# Nanobody replacements against a DUF2789 domain-containing protein

The target was a DUF2789 domain-containing protein from Pseudomonadota, and the sequence used may represent a single domain of it. The site was mostly helical, with an alanine-rich nonpolar patch, a run of glutamates and a glutamine from an earlier helix.

Target sequence: METPTHRMSHLFAQLGLPSDDEAIARFIQTHHPLAKGTLLHEAPFWTPAQAAFLCEEILEDADWAEVIDALNAELGPLG

Starting nanobody (VHH): QVQLQESGGGLVQPGGSLRLSCAASGRTVSDSSVSWFRQAPGKEREFVAVALFRLGKTFYADSVQGRFTVSRDDAKNTVYLQMNSLKPEDTAVYYCAIHRRGRSVLRPDYWGQGTQVTVSS

A model of the two together, with the target as the first chain:
């Protein structure tokens, strides 16, 4: 069973961001949509450390890749 | 058991250069993500750089971009932080760190003891 809020909240906690449902929704609303052609980890609103985490986990850890793909979908143009 | 030991800190004049070393045991640096942090007096510890050696990518805090470079020596299992064009604002205790797979670079699992860098005339 997938619980996107639980998995997403763990991602936000790892990024050092407020990780409650309301904070996550506000983050997505604030930054949606990503500029066309922007990869998630290349978005300008990440700190370098956050970008590094996303870059590393997209390529290294399938468990994070699914959550990161979900965040990318929420932030993308089709959102 | 992962252990990290920094060295190479010291007193340097503004505009000068210094190279810090982070000797690692218990983990191969070329298969790791190795980061540098610093903590100035009265401030929180802050991110400086991370090298994702398995991916060949390095990220730097904006305040040090273009002045600091991370490298490694695999034979010595050691990571270096080359610091150029040093400013008084770079004065801090510098730490190297390693995070476990799936963990944030912001919350490293293993830390060195720190080495003092002082930039003053």
């Amino acid at each position: 069973m997938e619980t996107p809020t639980h998995r997403m909240s763990h991602l936000f906690a790892q990024l050092g961001l407020p990780s409650d449902d309301e904070a996550i929704a506000r983050f997505i609303q604030t930054h949606h949509p990503l500029a066309k052609g922007t990869l998630l980890h290349e978005a300008p609103f990440w700190t370098p450390a956050q970008a590094a985490f996303l870059c590393e986990e997209i390529l290294e850890d399938a468990d994070w890749a699914e959550v990161i793909d979900a965040l990318n979908a929420e932030l993308g143009p089709l959102g | 058991q992962v252990q990290l030991q920094e060295s190479g800190g010291g007193l340097v004049q503004p505009g000068g250069s210094l190279r810090l070393s982070c000797a690692a045991s218990g983990r191969t640096v070329s298969d790791s993500s190795v980061s540098w942090f610093r903590q100035a007096p009265g401030k929180e510890r802050e991110f400086v750089a991370v090298a994702l050696f398995r991916l060949g990518k390095t990220f730097y805090a904006d305040s040090v971009q273009g002045r600091f470079t991370v490298s490694r020596d695999d034979a010595k299992n050691t990571v270096y932080l080359q610091m150029n064009s040093l400013k008084p604002e770079d004065t801090a205790v510098y730490y190297c760190a390693i995070h476990r797979r799936g963990r944030s670079v912001l919350r490293p699992d293993y830390w060195g003891q720190g080495t003092q860098v002082t930039v003053s005339s």

All structures and outcomes here came from computation, not measurement. Residues are numbered sequentially along each chain, not by an antibody scheme.

At the start, the binder's CDR2 lay along the target helix spanning Ala51 to Glu60, while CDR3 reached target Gln14, Ala49 and Trp64. Binder Ser33 and His99 hydrogen-bonded to target Glu56, and framework Phe47 rested against target Pro48 and Ala49. Each trial was compared with the incumbent, the best design up to that point.

## Trial 1

L52Y + S104H was expected to reduce affinity sharply. Binder Leu52 in CDR2 had nestled against target Cys55 and Glu56, while Ser104 in CDR3 hydrogen-bonded with target Gln14. The variant could not be placed reliably on the target. Either new ring may have been too bulky, and the starting design remained the incumbent.

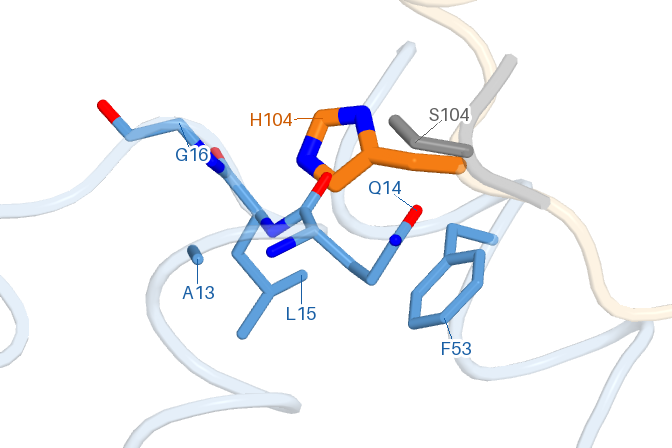
S104H, overlaid on the incumbent's pose near target Gln14 and Phe53, with the old side chain gray, the new one orange and target residues blue. Each close-up shows one of several predicted models, with close polar atoms joined by dashes; the text goes by what most predictions agree on, which may be fewer bonds.

## Trial 2

A large reduction in affinity was expected from F59G + R101P, which was dropped. Binder Phe59 in CDR2 had covered target Ala51, Ala52 and Cys55, and Arg101 in CDR3 hydrogen-bonded to the backbone of target Glu60. No dependable complex emerged. Glycine probably left the nonpolar patch bare, while proline could not donate a hydrogen bond.

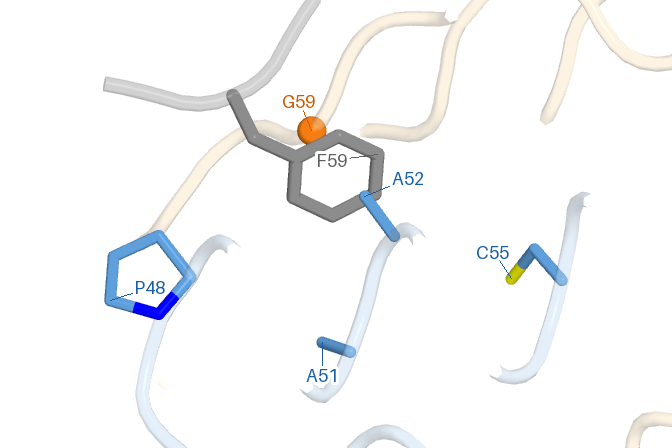
F59G beside target Pro48, Ala51, Ala52 and Cys55.

## Trial 3

S33I + R54S was expected to reduce affinity greatly and was not kept. It removed the CDR1 hydroxyl that bonded to target Glu56 and the CDR2 charge that formed a salt bridge with target Glu60. The binding arrangement became uncertain, plausibly because these carboxylates had lost well-matched partners.

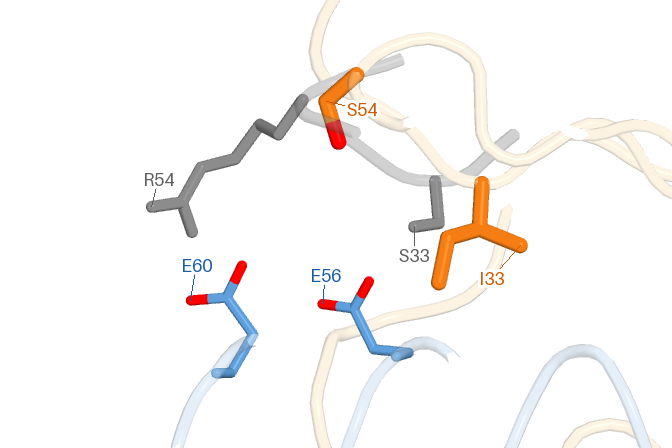
S33I and R54S with target Glu56 and Glu60.

## Trial 4

With R103N + V105E, affinity was expected to fall steeply, so the incumbent stood. In the binder's CDR3, Arg103 had only grazed target Gln14, Phe53 and Glu57, whereas Val105 sat against target Ala49. The variant had no convincing placement. Glutamate likely suited that nonpolar spot poorly, and both replacements made the binder more negative opposite an acidic target.

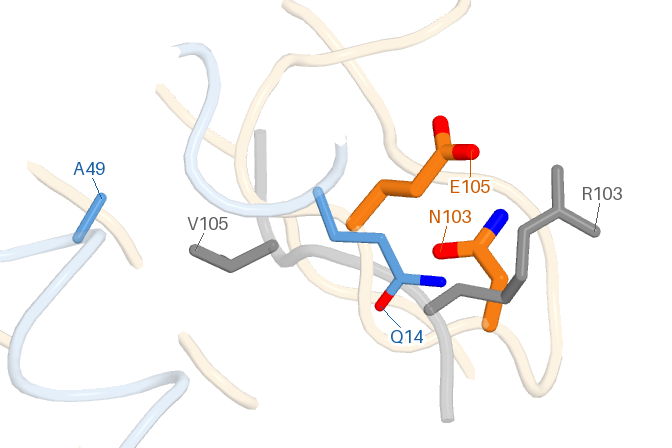
R103N and V105E near target Gln14 and Ala49.

## Trial 5

L55W + H99M was expected to reduce affinity substantially and was set aside. Binder Leu55 in CDR2 had leaned on target Glu56 and Leu59, and His99 in CDR3 hydrogen-bonded to that same glutamate. No trustworthy pose was found. Methionine could not supply histidine's bond, so the result did not show whether tryptophan itself was a poor fit.

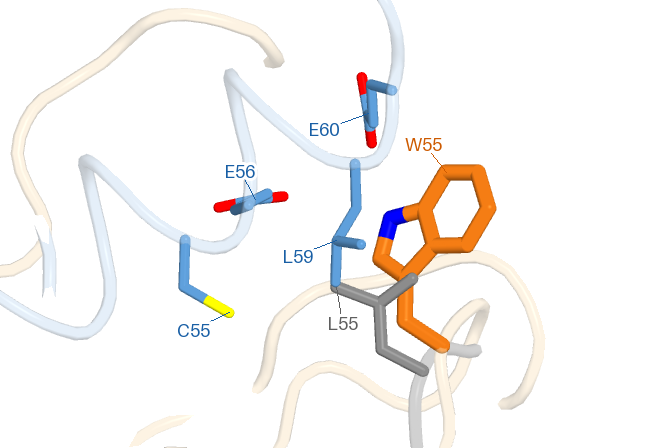
L55W alongside target Cys55, Glu56, Leu59 and Glu60.

## Trial 6

F59I + R101W brought a large expected reduction in affinity and was discarded. The variant's position on the target was unresolved. Isoleucine kept binder position 59 hydrophobic, but its branched shape may have covered target Ala51, Ala52 and Cys55 less well than a flat ring. Tryptophan also removed the binder's positive charge near the backbone of target Glu60.

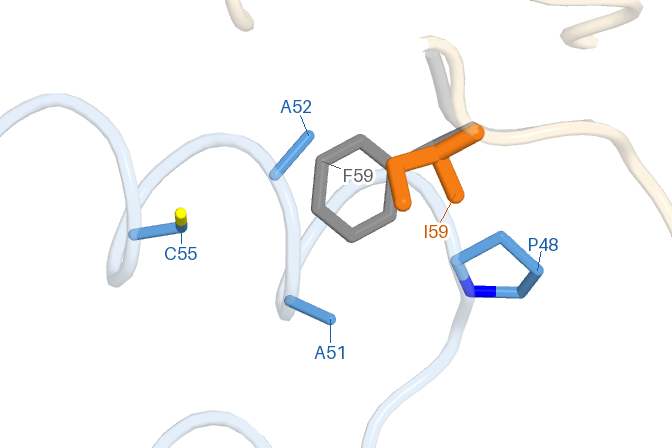
F59I, superimposed on the incumbent's pose, with target Ala51, Ala52 and Cys55.

## Trial 7

L52M + L55F was expected to enhance affinity, and the variant became the incumbent. Binder Phe55 kept leucine's contacts with target Glu56 and Leu59 and extended to Glu60. Binder Met52 still touched target Glu56, though no longer Cys55. Elsewhere, binder Lys57 shifted from target Cys55 to Leu59, and binder His99 settled against target Glu56.

The broader ring may have covered the helix better, including the nonpolar stems of its glutamates, but neither replacement was tested alone.

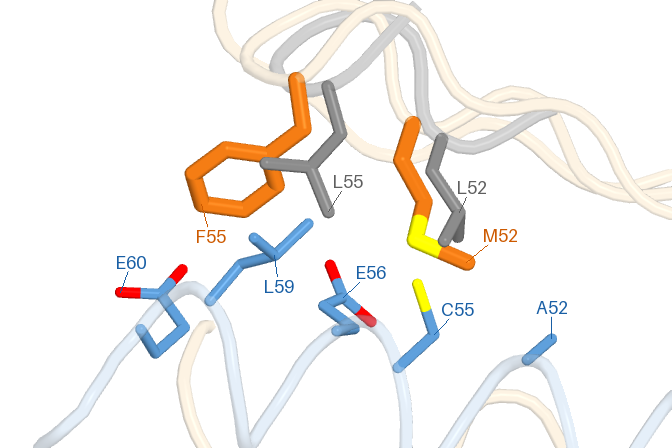
L55F and L52M against target Cys55, Glu56, Leu59 and Glu60.

## Trial 8

Affinity was expected to drop markedly with K57N + F59M, which was not adopted. Binder Lys57 had lain against target Leu59, and binder Phe59 over target Ala51, Ala52 and Cys55. No credible complex was obtained. Asparagine lacked lysine's long hydrocarbon stem and charge, and flexible methionine may have been a poor stand-in for a rigid ring.

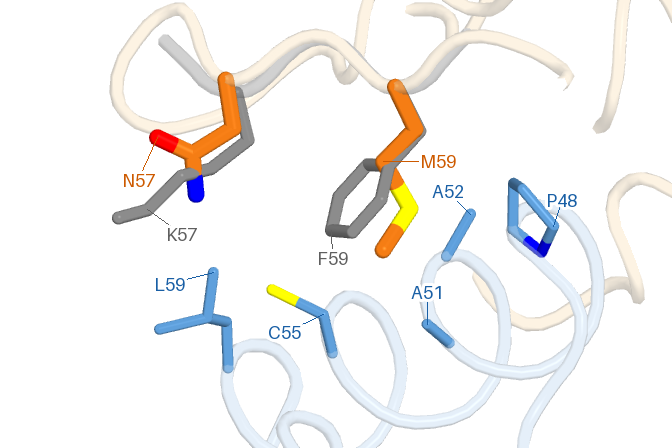
F59M and K57N, laid onto the incumbent's pose, near target Ala52, Cys55 and Leu59.

## Trial 9

R103I + S104P was expected to reduce affinity severely, leaving the incumbent unchanged. Binder Arg103 had made only glancing contacts, but Ser104 hydrogen-bonded with target Gln14 and now also touched target Phe53. The variant lacked a reliable pose. Proline has neither a hydroxyl nor a backbone NH, so it probably disrupted the pairing with glutamine.

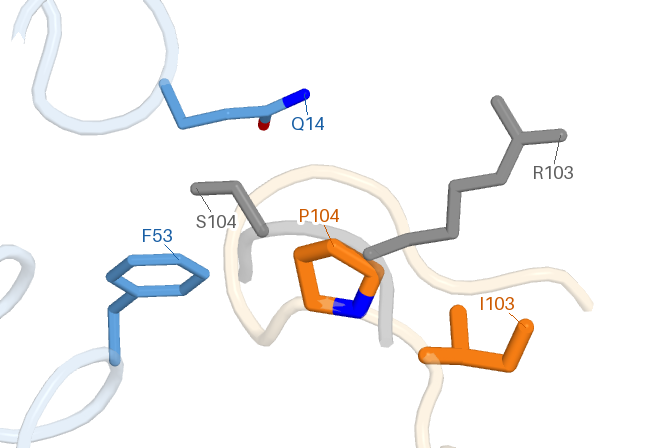
S104P and R103I next to target Gln14 and Phe53.

## Trial 10

H99L + S104N was rejected, with a large reduction in affinity expected. Binder His99 and Ser104 had been hydrogen-bonded to target Glu56 and Gln14, respectively, and the variant's placement was unclear. Leucine offered the carboxylate no donor. Asparagine remained polar, but may not have reproduced serine's compact geometry.

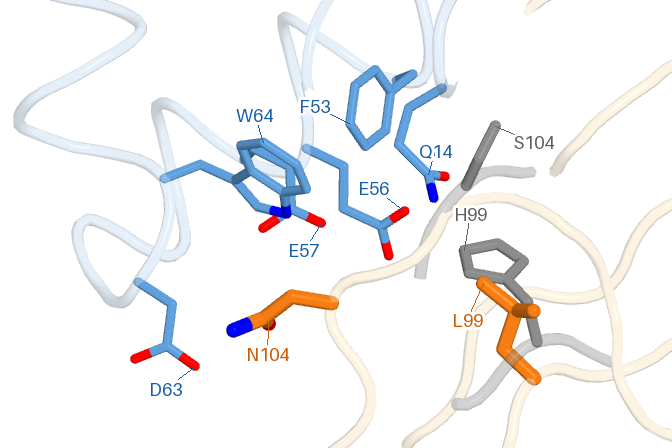
S104N and H99L, overlaid on the incumbent's pose, with target Gln14, Phe53 and Glu56.

## Trial 11

G102K + L106F was expected to reduce affinity considerably and went no further. In CDR3, the backbone of binder Gly102 had hydrogen-bonded to target Trp64, and Leu106 touched target Ala49. No well-defined complex resulted. Lysine may have obstructed glycine's close approach, or phenylalanine may have crowded the space leucine filled.

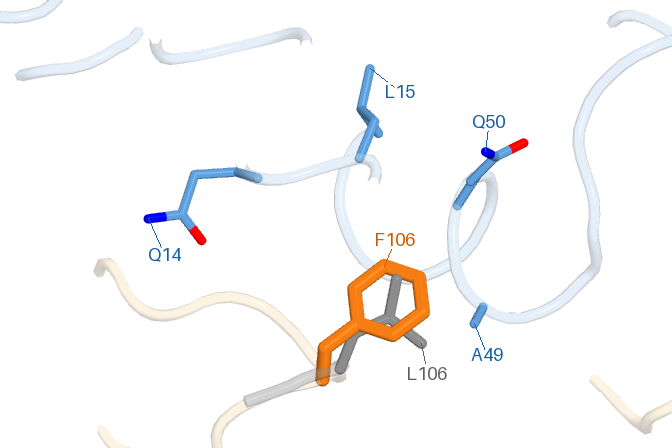
L106F near target Gln14, Leu15, Ala49 and Gln50.

## Trial 12

For F55S + L106E, the expected reduction in affinity was large, and the incumbent stayed. Binder Phe55 had spanned target Glu56, Leu59 and Glu60, while binder Leu106 met target Ala49. The variant could not be positioned with confidence. Serine was probably too small to cover the helix, and glutamate introduced a charge at a nonpolar contact.

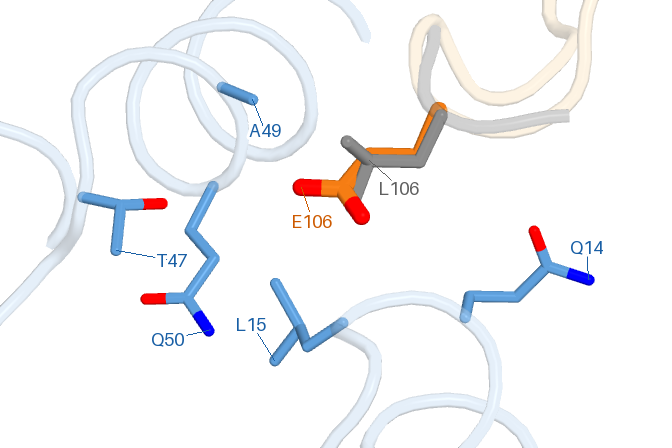
L106E, superimposed on the incumbent's pose, beside target Leu15 and Ala49.

## Trial 13

F59Y + R107T was expected to reduce affinity strongly and was not retained. Binder Arg107 in CDR3 had merely brushed target Ala13, and tyrosine added just a hydroxyl to the ring over target Ala51, Ala52 and Cys55. Even so, no dependable pose emerged. The earlier contacts did not explain so large a loss.

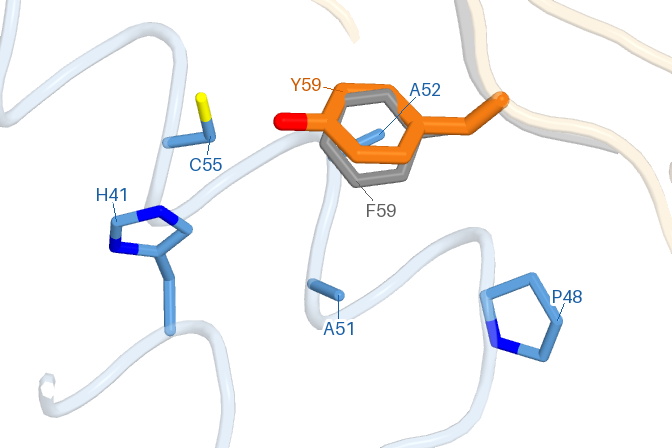
F59Y, laid onto the incumbent's pose, with target His41, Pro48, Ala52 and Cys55.

## Trial 14

Enhanced affinity was expected from F55Y + R107Y, and both replacements were carried into a new incumbent. Binder Tyr55 gave up contact with target Glu56, stayed against Leu59 and Glu60, and gained a hydrogen bond to Glu60. Where arginine had scarcely reached target Ala13, binder Tyr107 hydrogen-bonded to its backbone and lay against target Gln14 and Gly16.

Tyrosine plausibly suited both places by combining a flat packing surface with a hydroxyl that could donate to a nearby oxygen. The separate contributions were unknown.

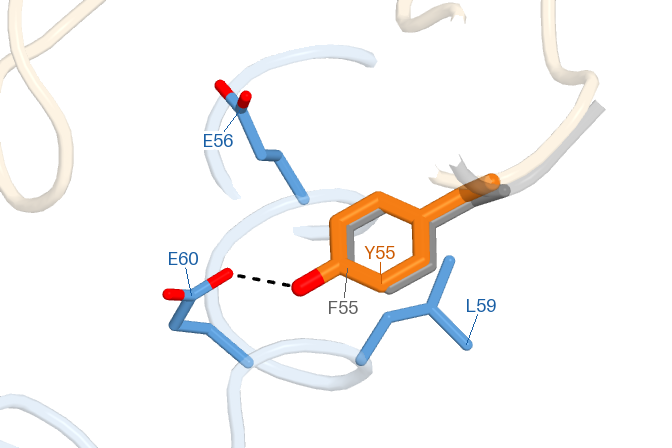
F55Y with target Glu56, Leu59 and Glu60.

## Trial 15

S33P + F59Y was expected to reduce affinity sharply and was abandoned. The variant had no reliable placement. Proline removed the binder's hydroxyl partner for target Glu56 and may have distorted CDR1. Tyrosine at binder position 59 had now accompanied large predicted losses with different partners, which suggested, without proving, that its hydroxyl was unwelcome by the alanine patch.

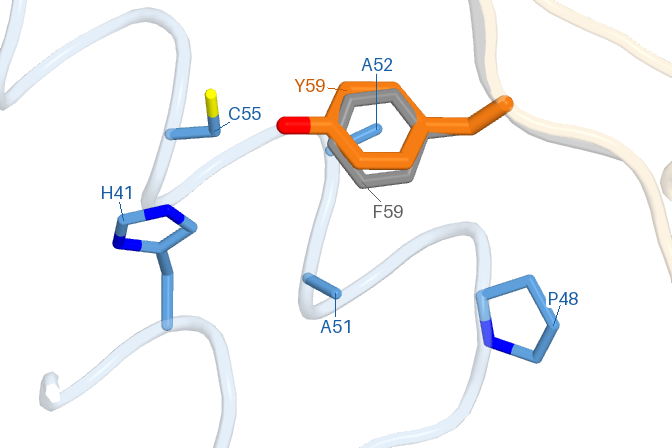
F59Y, overlaid on the incumbent's pose, near target Pro48, Ala51, Ala52 and Cys55.

## Trial 16

Y55L + Y107F carried a large expected reduction in affinity, so the incumbent kept its tyrosines. The variant still adopted a pose. Binder Leu55 touched target Glu56, Leu59 and Glu60 but lacked the hydrogen bond to Glu60. Binder Phe107 retained contact with target Gln14 while losing Gly16 and the bond to Ala13.

Binder Lys57 regained contact with target Cys55, which evidently did not compensate. The result suggested that at least one of the hydroxyls mattered, although position 55 also lost its ring.

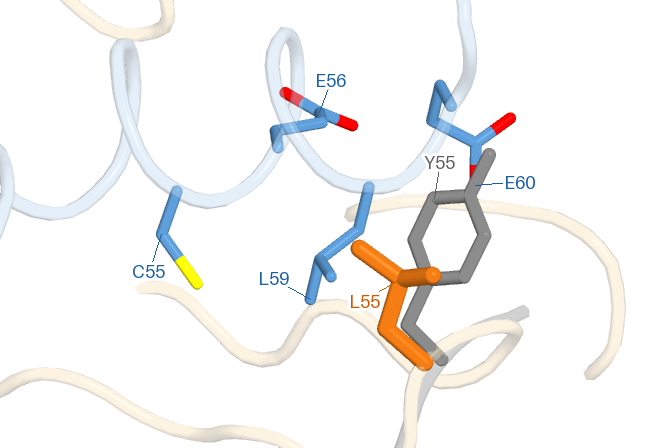
Y55L beside target Cys55, Glu56, Leu59 and Glu60.

## Trial 17

G102R + S104R was expected to reduce affinity greatly and was not taken up. Binder Gly102 and Ser104 had made backbone hydrogen bonds to target Trp64 and Gln14, respectively. No convincing complex was found. Despite the target's acidity, long cationic side chains may simply not have fitted where the loop ran so close.

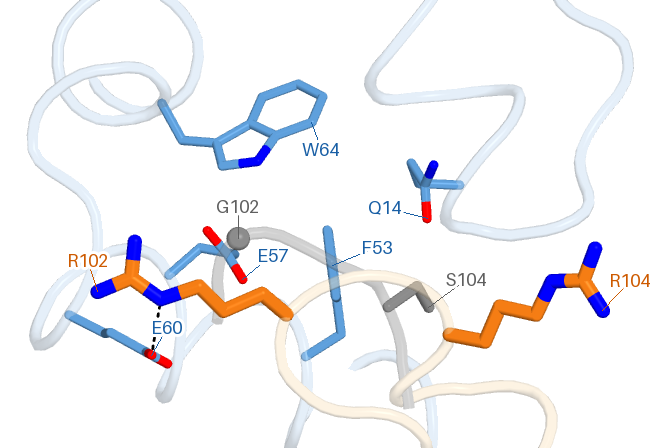
S104R and G102R near target Gln14, Phe53, Glu57 and Trp64.

## Final design and target preferences

The best design came from trial 14 and differed from the start by L52M + L55Y + R107Y. It was expected to enhance affinity greatly over the starting nanobody, although its modelled interface was only moderately confident.

Final sequence: QVQLQESGGGLVQPGGSLRLSCAASGRTVSDSSVSWFRQAPGKEREFVAVAMFRYGKTFYADSVQGRFTVSRDDAKNTVYLQMNSLKPEDTAVYYCAIHRRGRSVLYPDYWGQGTQVTVSS

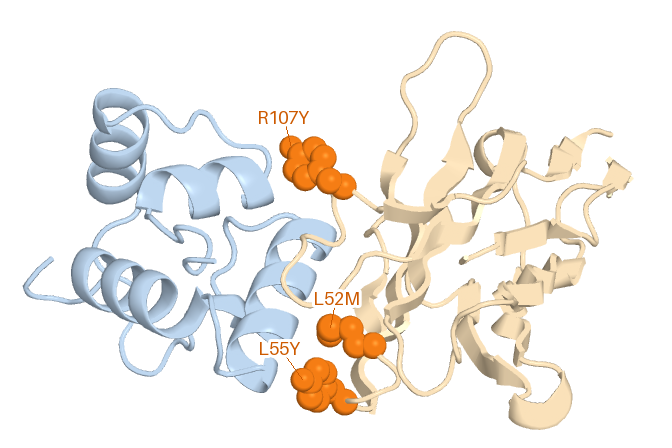
The whole final complex, with the target pale blue, the binder pale orange and side chains that differ from the start as orange spheres.

The predictions favored binder tyrosines at position 55, against target Leu59 and Glu60, and at 107, against target Ala13, Gln14 and Gly16. Around the glutamates, they favored keeping binder Ser33 and His99 as hydrogen-bond partners for target Glu56, and binder Arg54 and Arg101 beside target Glu60.

Nonpolar side chains suited the rest of the helical face. Binder Phe59 covered target Ala51, Ala52 and Cys55, and Met52 lay against target Cys55 and Glu56. Binder Phe47, Val105 and Leu106 surrounded target Ala49. Small binder residues, Gly102 and Ser104, appeared to let the CDR3 backbone reach target Trp64 and Gln14.

Since replacements were always paired, individual blame remained an inference. Overall, the predictions argued against replacing binder Phe59, adding bulk or proline around positions 101 to 104, placing acids at 105 or 106, and removing the hydrogen-bond donors facing the target's glutamates.